A binder at this site on a histidine kinase from Oxalobacteraceae had to cover aromatic and aliphatic side chains set among acids, bases and exposed loop backbone. Burying the nonpolar groups risked taking water away from their polar neighbors without offering a partner in return. All structures and outcomes here were computed, so each statement about binding is an in silico prediction from a modelled interface and not a measurement.

The target, possibly a single domain of the protein: MRKMKSLFAMLGLMAVFSCATAADRGSADDAVALVKKGISLMQKSGKDNLIQEVNGKNPQVLDRDLYLSVWDLKANVLAHGANARMVGKDIIDLKDADGKAFMKEIVTKAASSNSGWVDYKWVDPISKEIQPKSAYFEKVNDTIVSSGYYKAK

The starting design, a 63-residue minibinder with two helices: SEESEEEEFIEEIIKELDKILERLYKILEEFRKSGNEEAAAIIEQIIFYPFALIEILEQKLNQ

Predicted structure:
């Protein structure tokens, strides 16, 4: 009886900790869902509306640590949910912390496959450190919409 | 207030980082125009860090 009560207390604590951790981070599936939500908003209300929602950090295009990026096919930044100062920059040649030209990869893959995944290093909204990110992207017409989840421990 | 002063200081740092970014893109353009591919590659790697720092500081303002 006493050992059973102690076991329940440990399990309850672990469950609370696990729920809090899951509430802070989106998964790969959550990243895909956010991108498709952004595309749905764009198709319903136009590209300029999606850009405005993302750059304005509207909660409907945010999900915990997940945010949207919106690019044209030349890697010009149209919207960035975490860093509005990137808007208007041409980042085709930008390299991440490991020297990876991730935007060239995204634009190339989008041209051949319309959607896919790319891994690169970027700022993690939770740890506020540079962490590995896996980003889903999808091209619709002349626009690429992307969101990534962080693989940080 | 102390919080208001900290926020103003962070915003000032962000503005200086944005100026650094602008100068780095101009330097990059000059190296590409002169055909100095080695120097251009170095600048391309360097440009990442002001972007990352700005994003970190903007997150602190929005917490």
């Amino acid at each position: 009886m006493r050992k059973m009560k102690s076991l329940f207390a440990m399990l309850g604590l672990m469950a609370v900790f696990s729920c809090a951790t899951a509430a802070d981070r989106g998964s790969a599936d959550d990243a895909v869902a956010l991108v498709k939500k952004g595309i749905s908003l764009m198709q319903k209300s136009g590209k300029d509306n999606l850009i405005q929602e993302v750059n304005g950090k509207n909660p409907q295009v945010l999900d915990r640590d997940l945010y949207l990026s919106v690019w044209d096919l030349k890697a010009n930044v149209l919207a960035h949910g975490a860093n509005a100062r990137m808007v208007g920059k041409d980042i085709i040649d930008l390299k991440d912390a490991d020297g990876k030209a991730f935007m060239k990869e995204i634009v190339t893959k989008a041209a051949s496959s319309n959607s896919g995944w790319v891994d690169y290093k970027w700022v993690d909204p939770i740890s506020k450190e540079i962490q590995p990110k896996s980003a889903y992207f999808e091209k619709v017409n002349d626009t690429i919409v992307s969101s990534g989840y962080y693989k940080a421990k | 207030s102390e919080e208001s002063e900290e926020e103003e200081f962070i915003e000032e740092i962000i503005k200086e980082l944005d100026k650094i970014l602008e100068r780095l893109y101009k330097i990059l353009e000059e190296f590409r125009k002169s055909g100095n591919e080695e120097a251009a590659a170095i600048i391309e790697q360097i440009i990442f860090y002001p972007f990352a720092l700005i994003e970190i500081l903007e997150q602190k303002l929005n917490q």

Every substitution was made in the binder, and each trial was compared with the working design, the best one up to that point.

The first trial changed R to Q at position 32, in the first helix, and N to V at position 62, in the second. R32 had formed a salt bridge with target D93, while N62 only grazed target K57. Predicted binding was essentially unchanged, and the starting design stayed. Q32 hydrogen-bonded to D93 and V62 found no lasting partner, suggesting that a neutral donor could stand in for the charge.

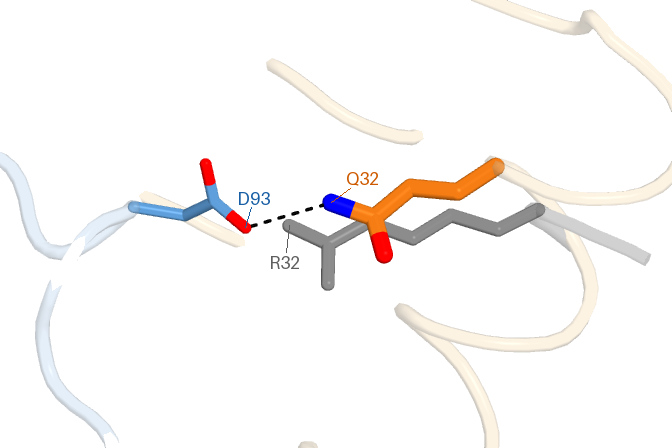
R to Q at position 32 beside target D93, with the old side chain gray, the new one orange and target residues blue. Dashes in these pictures mark polar contacts in a single prediction; the text counts only contacts that most of the models share.

Trial 2 paired E to L at position 44 with E to D at position 55, both in the second helix. E44 had bridged to target K95 while lying near the like charge of D93. E55 had rested against target A82, N83, W122 and V123 and hydrogen-bonded to W122. The pair was computed to be unfavorable. No reliable pose emerged, so lost pairing with K95 and the shorter reach of aspartate remained only possible causes.

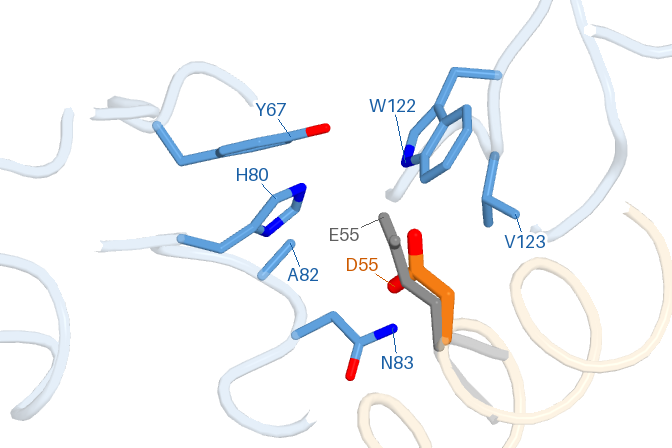
E to D at position 55, overlaid on the earlier design's pose, near target A82, N83, W122 and V123.

Trial 3 took A to F at position 41 and F to V at position 48. On the second helix, A41 had just brushed target K95, whereas F48 lay against target D96, A97, W122 and I130. The variant underperformed in silico and could not be placed with confidence. Valine was probably too small to span the ring's patch, although new bulk at position 41 may also have interfered.

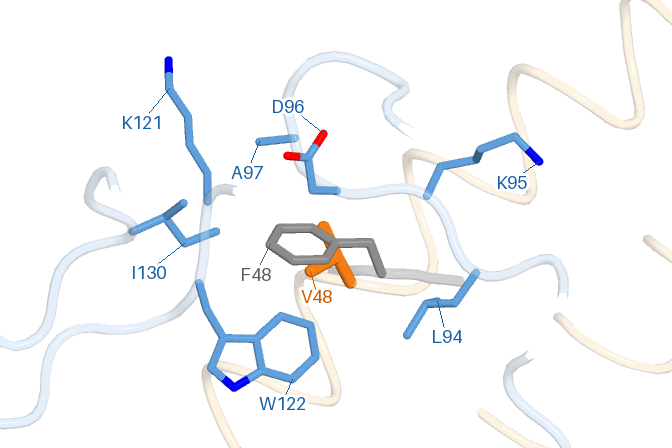
F to V at position 48, with target D96, A97, W122 and I130.

In trial 4, F to M at position 48 accompanied F to V at position 51. Besides the contacts of F48, this put in play those of F51, which packed against target M86, K89 and L94 and made a backbone hydrogen bond to N83. Predicted binding was weaker, and the pose was uncertain. Both replacements were hydrophobic, so ring size and shape seemed to matter at one or both positions.

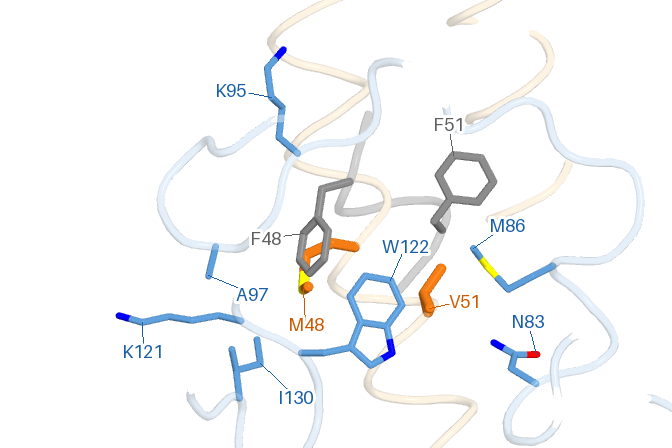
F to M at position 48 and F to V at position 51, among target M86, A97, W122 and I130.

Trial 5 combined Q to V at position 45 with F to K at position 51. Q45 had hydrogen-bonded to the backbone of target D96, and F51 had covered target M86, K89 and L94. This was predicted to be severely damaging, and no dependable pose was found. Valine had no side-chain hydrogen bond to offer, and lysine would have brought charge to a largely nonpolar patch beside K89; either could have contributed.

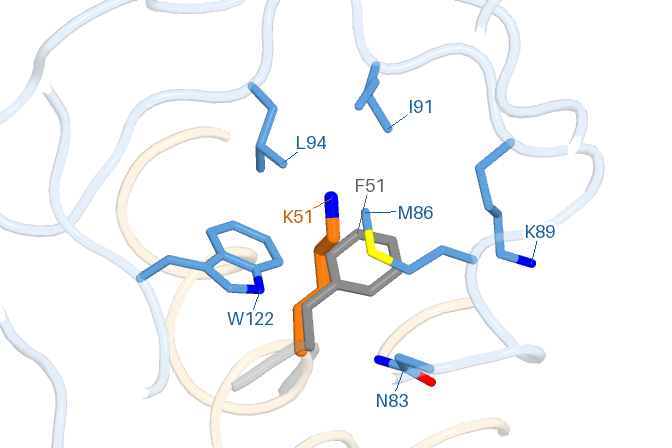
F to K at position 51, overlaid on the earlier design's pose, near target M86, K89 and L94.

Trial 6 introduced A to N at position 52 and Q to Y at position 59, further along the second helix. A52 had scarcely reached target V123, and Q59 had leaned on target P125. Predicted binding was much stronger, and both substitutions entered the working design. N52 packed against target W122, V123 and I130 and hydrogen-bonded to the V123 backbone, while Y59 covered A82 as well as P125. Binder F48 also picked up target K95 and K121, and binder Y25 bonded to the D90 backbone. Filling spare space while satisfying a backbone group was a likely explanation, though the credit could not be divided.

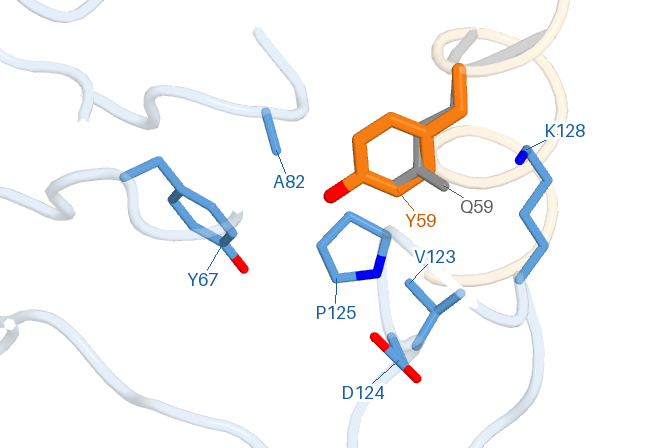
Q to Y at position 59, with target A82, V123, P125 and K128.

Trial 7 made E to R at position 7, E to R at position 44 and N to A at position 52. E7 had no stable contact, E44 sat between target D93 and K95, and N52 held the target's V123 backbone. The set was computed to be strongly unfavorable. R44 traded the K95 salt bridge for one with D93, R7 stayed unengaged, and A52 only skimmed V123 and I130. Losing the asparagine's packing and hydrogen bond was a plausible cause, but it was not isolated.

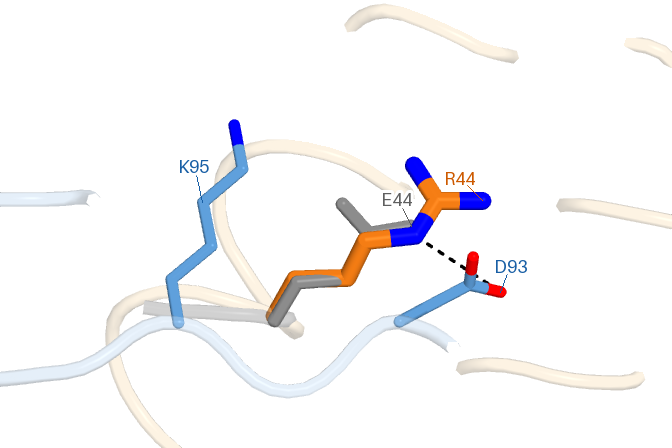
E to R at position 44, with target D93 and K95.

For trial 8, I to M at position 14 was joined by N to R at position 52. I14, in the first helix, had rested on target R85, and N52 had fitted against target W122, V123 and I130. The variant underperformed badly in silico, leaving no trustworthy pose. Arginine may have been too long and too charged for the space around V123, although the change at position 14 could not be cleared.

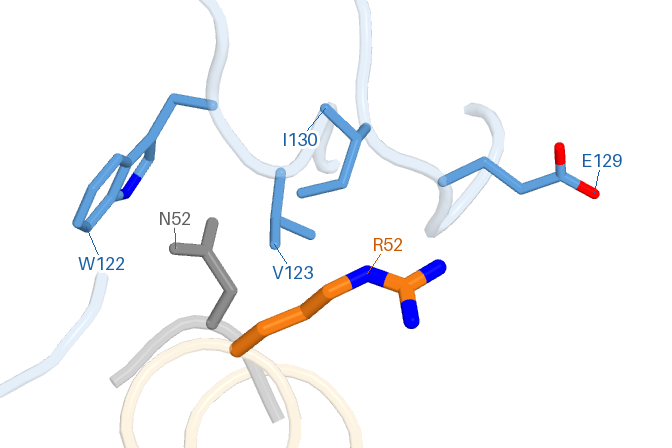
N to R at position 52, near target W122, V123 and I130.

Trial 9 tested E to L at position 2, which had no steady partner, and I to M at position 47, which had packed against target L94. Both were predicted to be tolerated, without displacing the working design. L2 remained uninvolved and M47 only brushed target K89 and L94, while binder R32 shifted its salt bridge from D93 to D90. Close packing at position 47 therefore appeared dispensable.

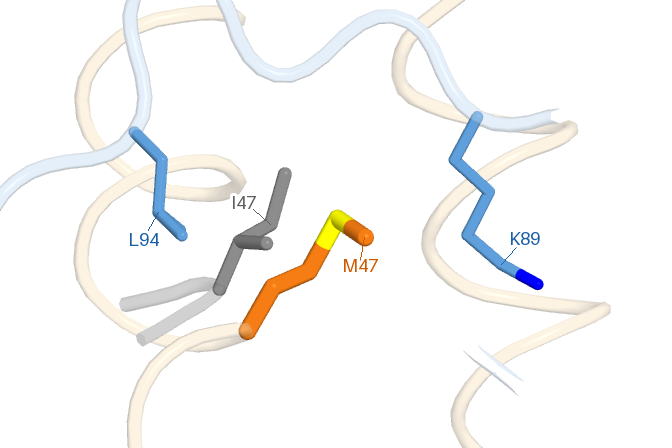
I to M at position 47, with target K89 and L94.

Trial 10 brought together E to D at position 7, E to R at position 55 and L to E at position 61. Only E55 had engaged the target, hydrogen-bonding to Y67 and W122 and packing against A82, N83 and V123. Predicted binding was far weaker. R55 bonded to the A82 backbone instead, D7 and E61 made no lasting contacts, and binder F51 lost touch with target W122. A long cation probably fitted poorly here and disturbed neighboring packing.

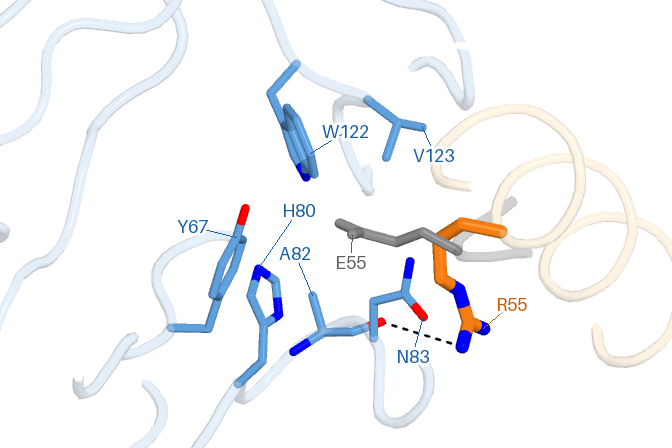
E to R at position 55, among target Y67, A82, N83, W122 and V123.

Trial 11 applied Q to S at position 45 and I to K at position 54. Q45 had reached the backbone of target D96, and I54 had lain against target R85. The combination was predicted to be highly damaging, and its placement was unreliable. Serine may have fallen short of the backbone, and lysine may have been repelled by R85.

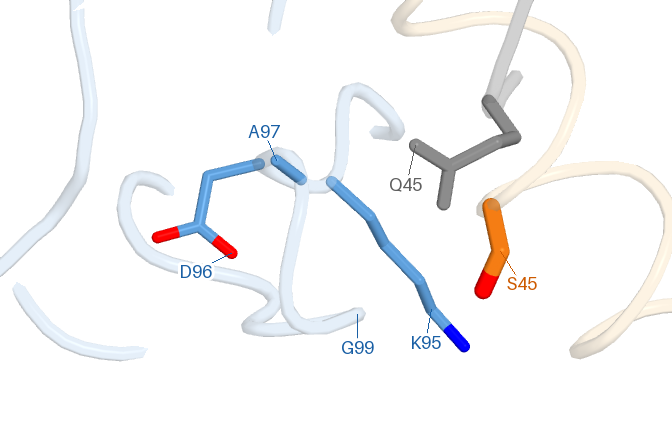
Q to S at position 45, near target K95, D96 and A97.

In trial 12, the substitutions were N to T at position 52 and Y to W at position 59. N52 had contacted target W122, V123 and I130, and Y59 had covered target A82 and P125. The working design outperformed this variant in silico. T52 lost I130 and the V123 backbone bond, while W59 retained only P125. Each replacement preserved the general chemistry but apparently missed the geometry.

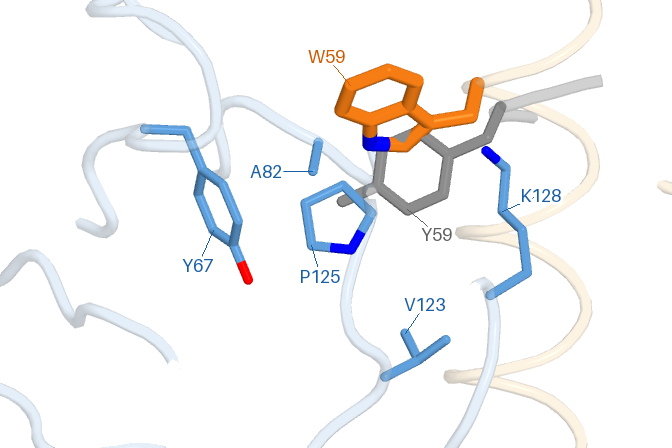
Y to W at position 59, with target A82 and P125.

Trial 13 changed K to D at position 15, in the first helix, and Q to E at position 63, the binder's C-terminus. K15 had no regular contact, and Q63 had only approached target K128. These were predicted to be advantageous and were carried forward. D15 formed a salt bridge with target R85, and E63 formed one with K128. Matching acids to exposed bases at the rim probably helped, though neither was tested alone.

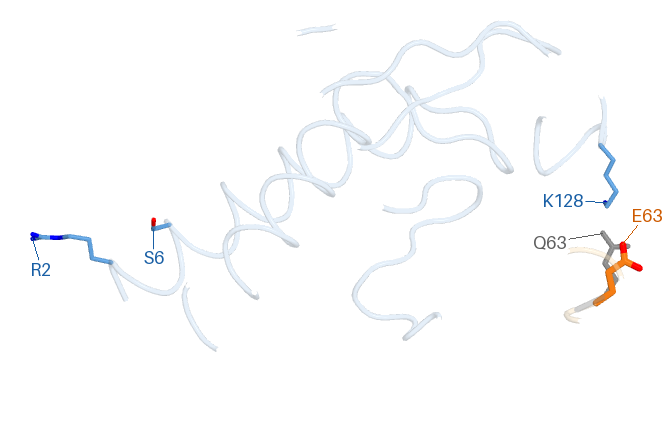
Q to E at position 63, beside target K128.

Trial 14 paired Y to T at position 25 with I to W at position 56. Y25 had packed on target K89 and bonded to the D90 backbone, while I56 touched target V123. The result was computed to be unfavorable. W56 added packing and a backbone hydrogen bond at target K128, but T25 made no steady contact. The tyrosine's loss may have outweighed those additions, or the tryptophan may have carried its own cost.

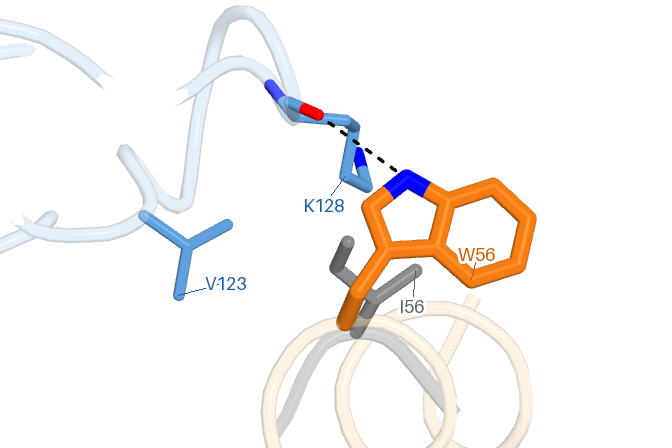
I to W at position 56, with target V123 and K128.

Trial 15 made R to K at position 32, E to D at position 44 and F to Y at position 48. R32 and E44 had bridged to target D93 and K95 respectively, and F48 spanned target K95 to A97, K121, W122 and I130. Predicted binding held about level, so none was adopted. K32 kept its bridge, D44 lost its own, and Y48 preserved the ring's packing while bonding to the K121 backbone. The patch seemed to accept either ring, although small gains and losses could have cancelled.

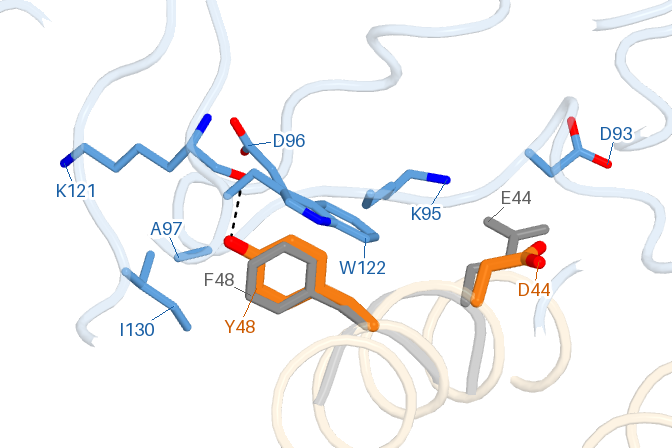
F to Y at position 48 and E to D at position 44, with target D93, K95, K121 and W122.

Trial 16 used R to T at position 32 and I to V at position 56, where the old residues had bridged to target D93 and packed on target V123 respectively. The changes were computed to be neutral and were not kept. T32 had no stable partner, while V56 touched V123 and K128. Together with the earlier glutamine and lysine variants, this suggested that position 32 contributed little.

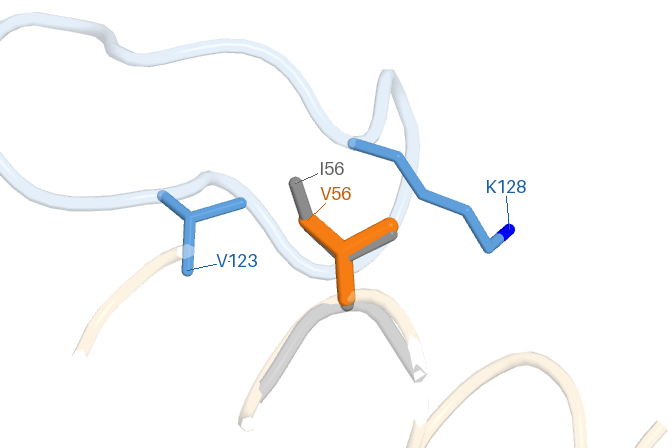
I to V at position 56, with target V123 and K128.

Trial 17 combined F to M at position 48 with Y to M at position 49. F48 had stretched from target K95 across to W122 and I130, whereas Y49 only grazed target A97. Predicted binding fell sharply. M48 lay along target L94 to A97 but no longer reached K121, W122 or I130, and M49 made no lasting contact. As with the earlier nonaromatic variants at position 48, the missing ring was the likeliest cause, though it was never removed alone.

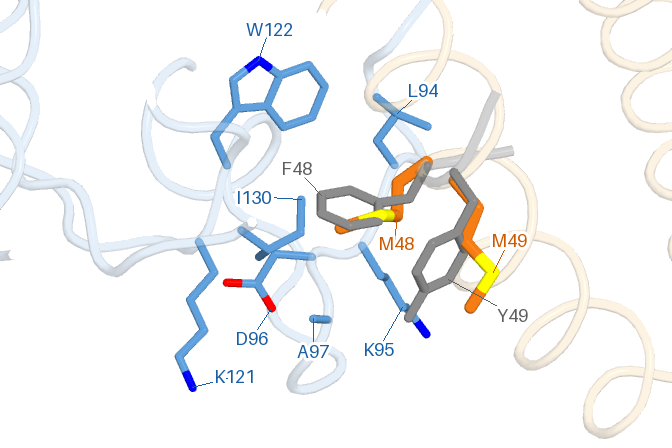
F to M at position 48 and Y to M at position 49, with target A97, K121, W122 and I130.

Trial 18 introduced E to N at position 44, E to T at position 55 and E to M at position 58. E44 had bridged to target K95 beside the like-charged D93, E55 had bonded to target Y67 and W122, and E58 by now only brushed target A82 and R85. The variant outperformed the working design in silico and replaced it. N44 packed on D93 and made a backbone-to-backbone hydrogen bond with K95. T55 kept the packing on A82, N83 and V123 and bonded to N83, while M58 lay against N83 and R85. Easing repulsion and burying less charge may have helped, and the former bonds at position 55 were apparently replaceable.

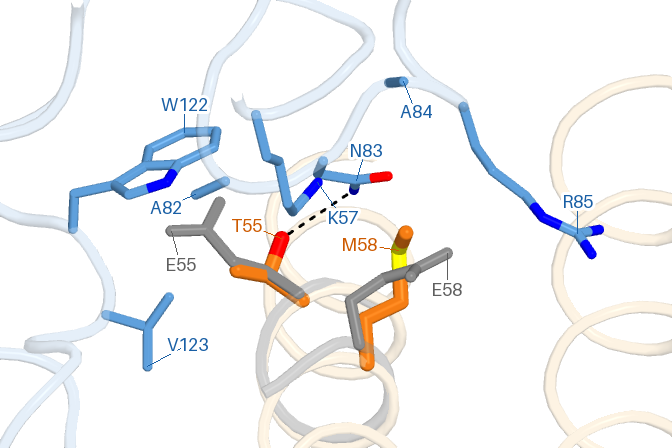
E to T at position 55 and E to M at position 58, with target A82, N83, R85 and V123.

That variant was the best overall, with a confidently modelled interface and much stronger predicted binding than the start. It carried the new binder residues D15, N44, N52, T55, M58, Y59 and E63.

Its sequence: SEESEEEEFIEEIIDELDKILERLYKILEEFRKSGNEEAAAIINQIIFYPFNLITILMYKLNE

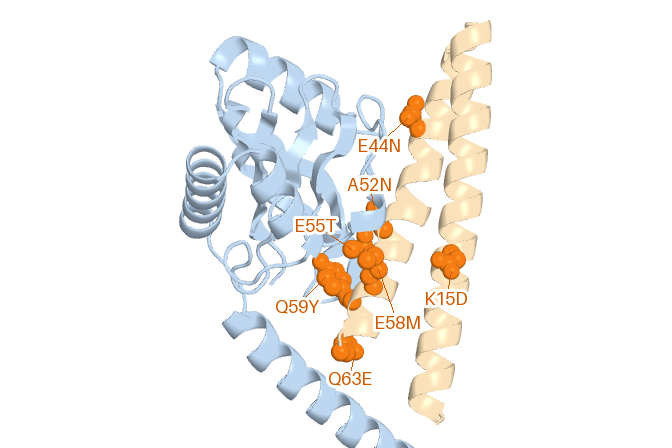
The whole final complex, with the target pale blue, the binder pale orange and side chains that differ from the start as orange spheres.

The predictions favored an interface centered on the binder's second helix, with the caution that substitutions were always tested in groups. At its core they preferred F or Y at position 48, reaching target W122 and I130, and F at position 51, against target M86 and L94. Around these they favored amides that met the target's backbone, Q45 at D96 and N52 at V123, along with tyrosines at position 59 over target P125 and position 25 beside target K89. Neutral N44, T55 and M58 were preferred as a set to glutamates, while acids at positions 15 and 63 suited target R85 and K128. Binder positions 32 and 47 left some freedom. The predictions argued against removing the central rings, shortening or enlarging the residue at position 52, and placing long cations at positions 51, 52, 54 or 55.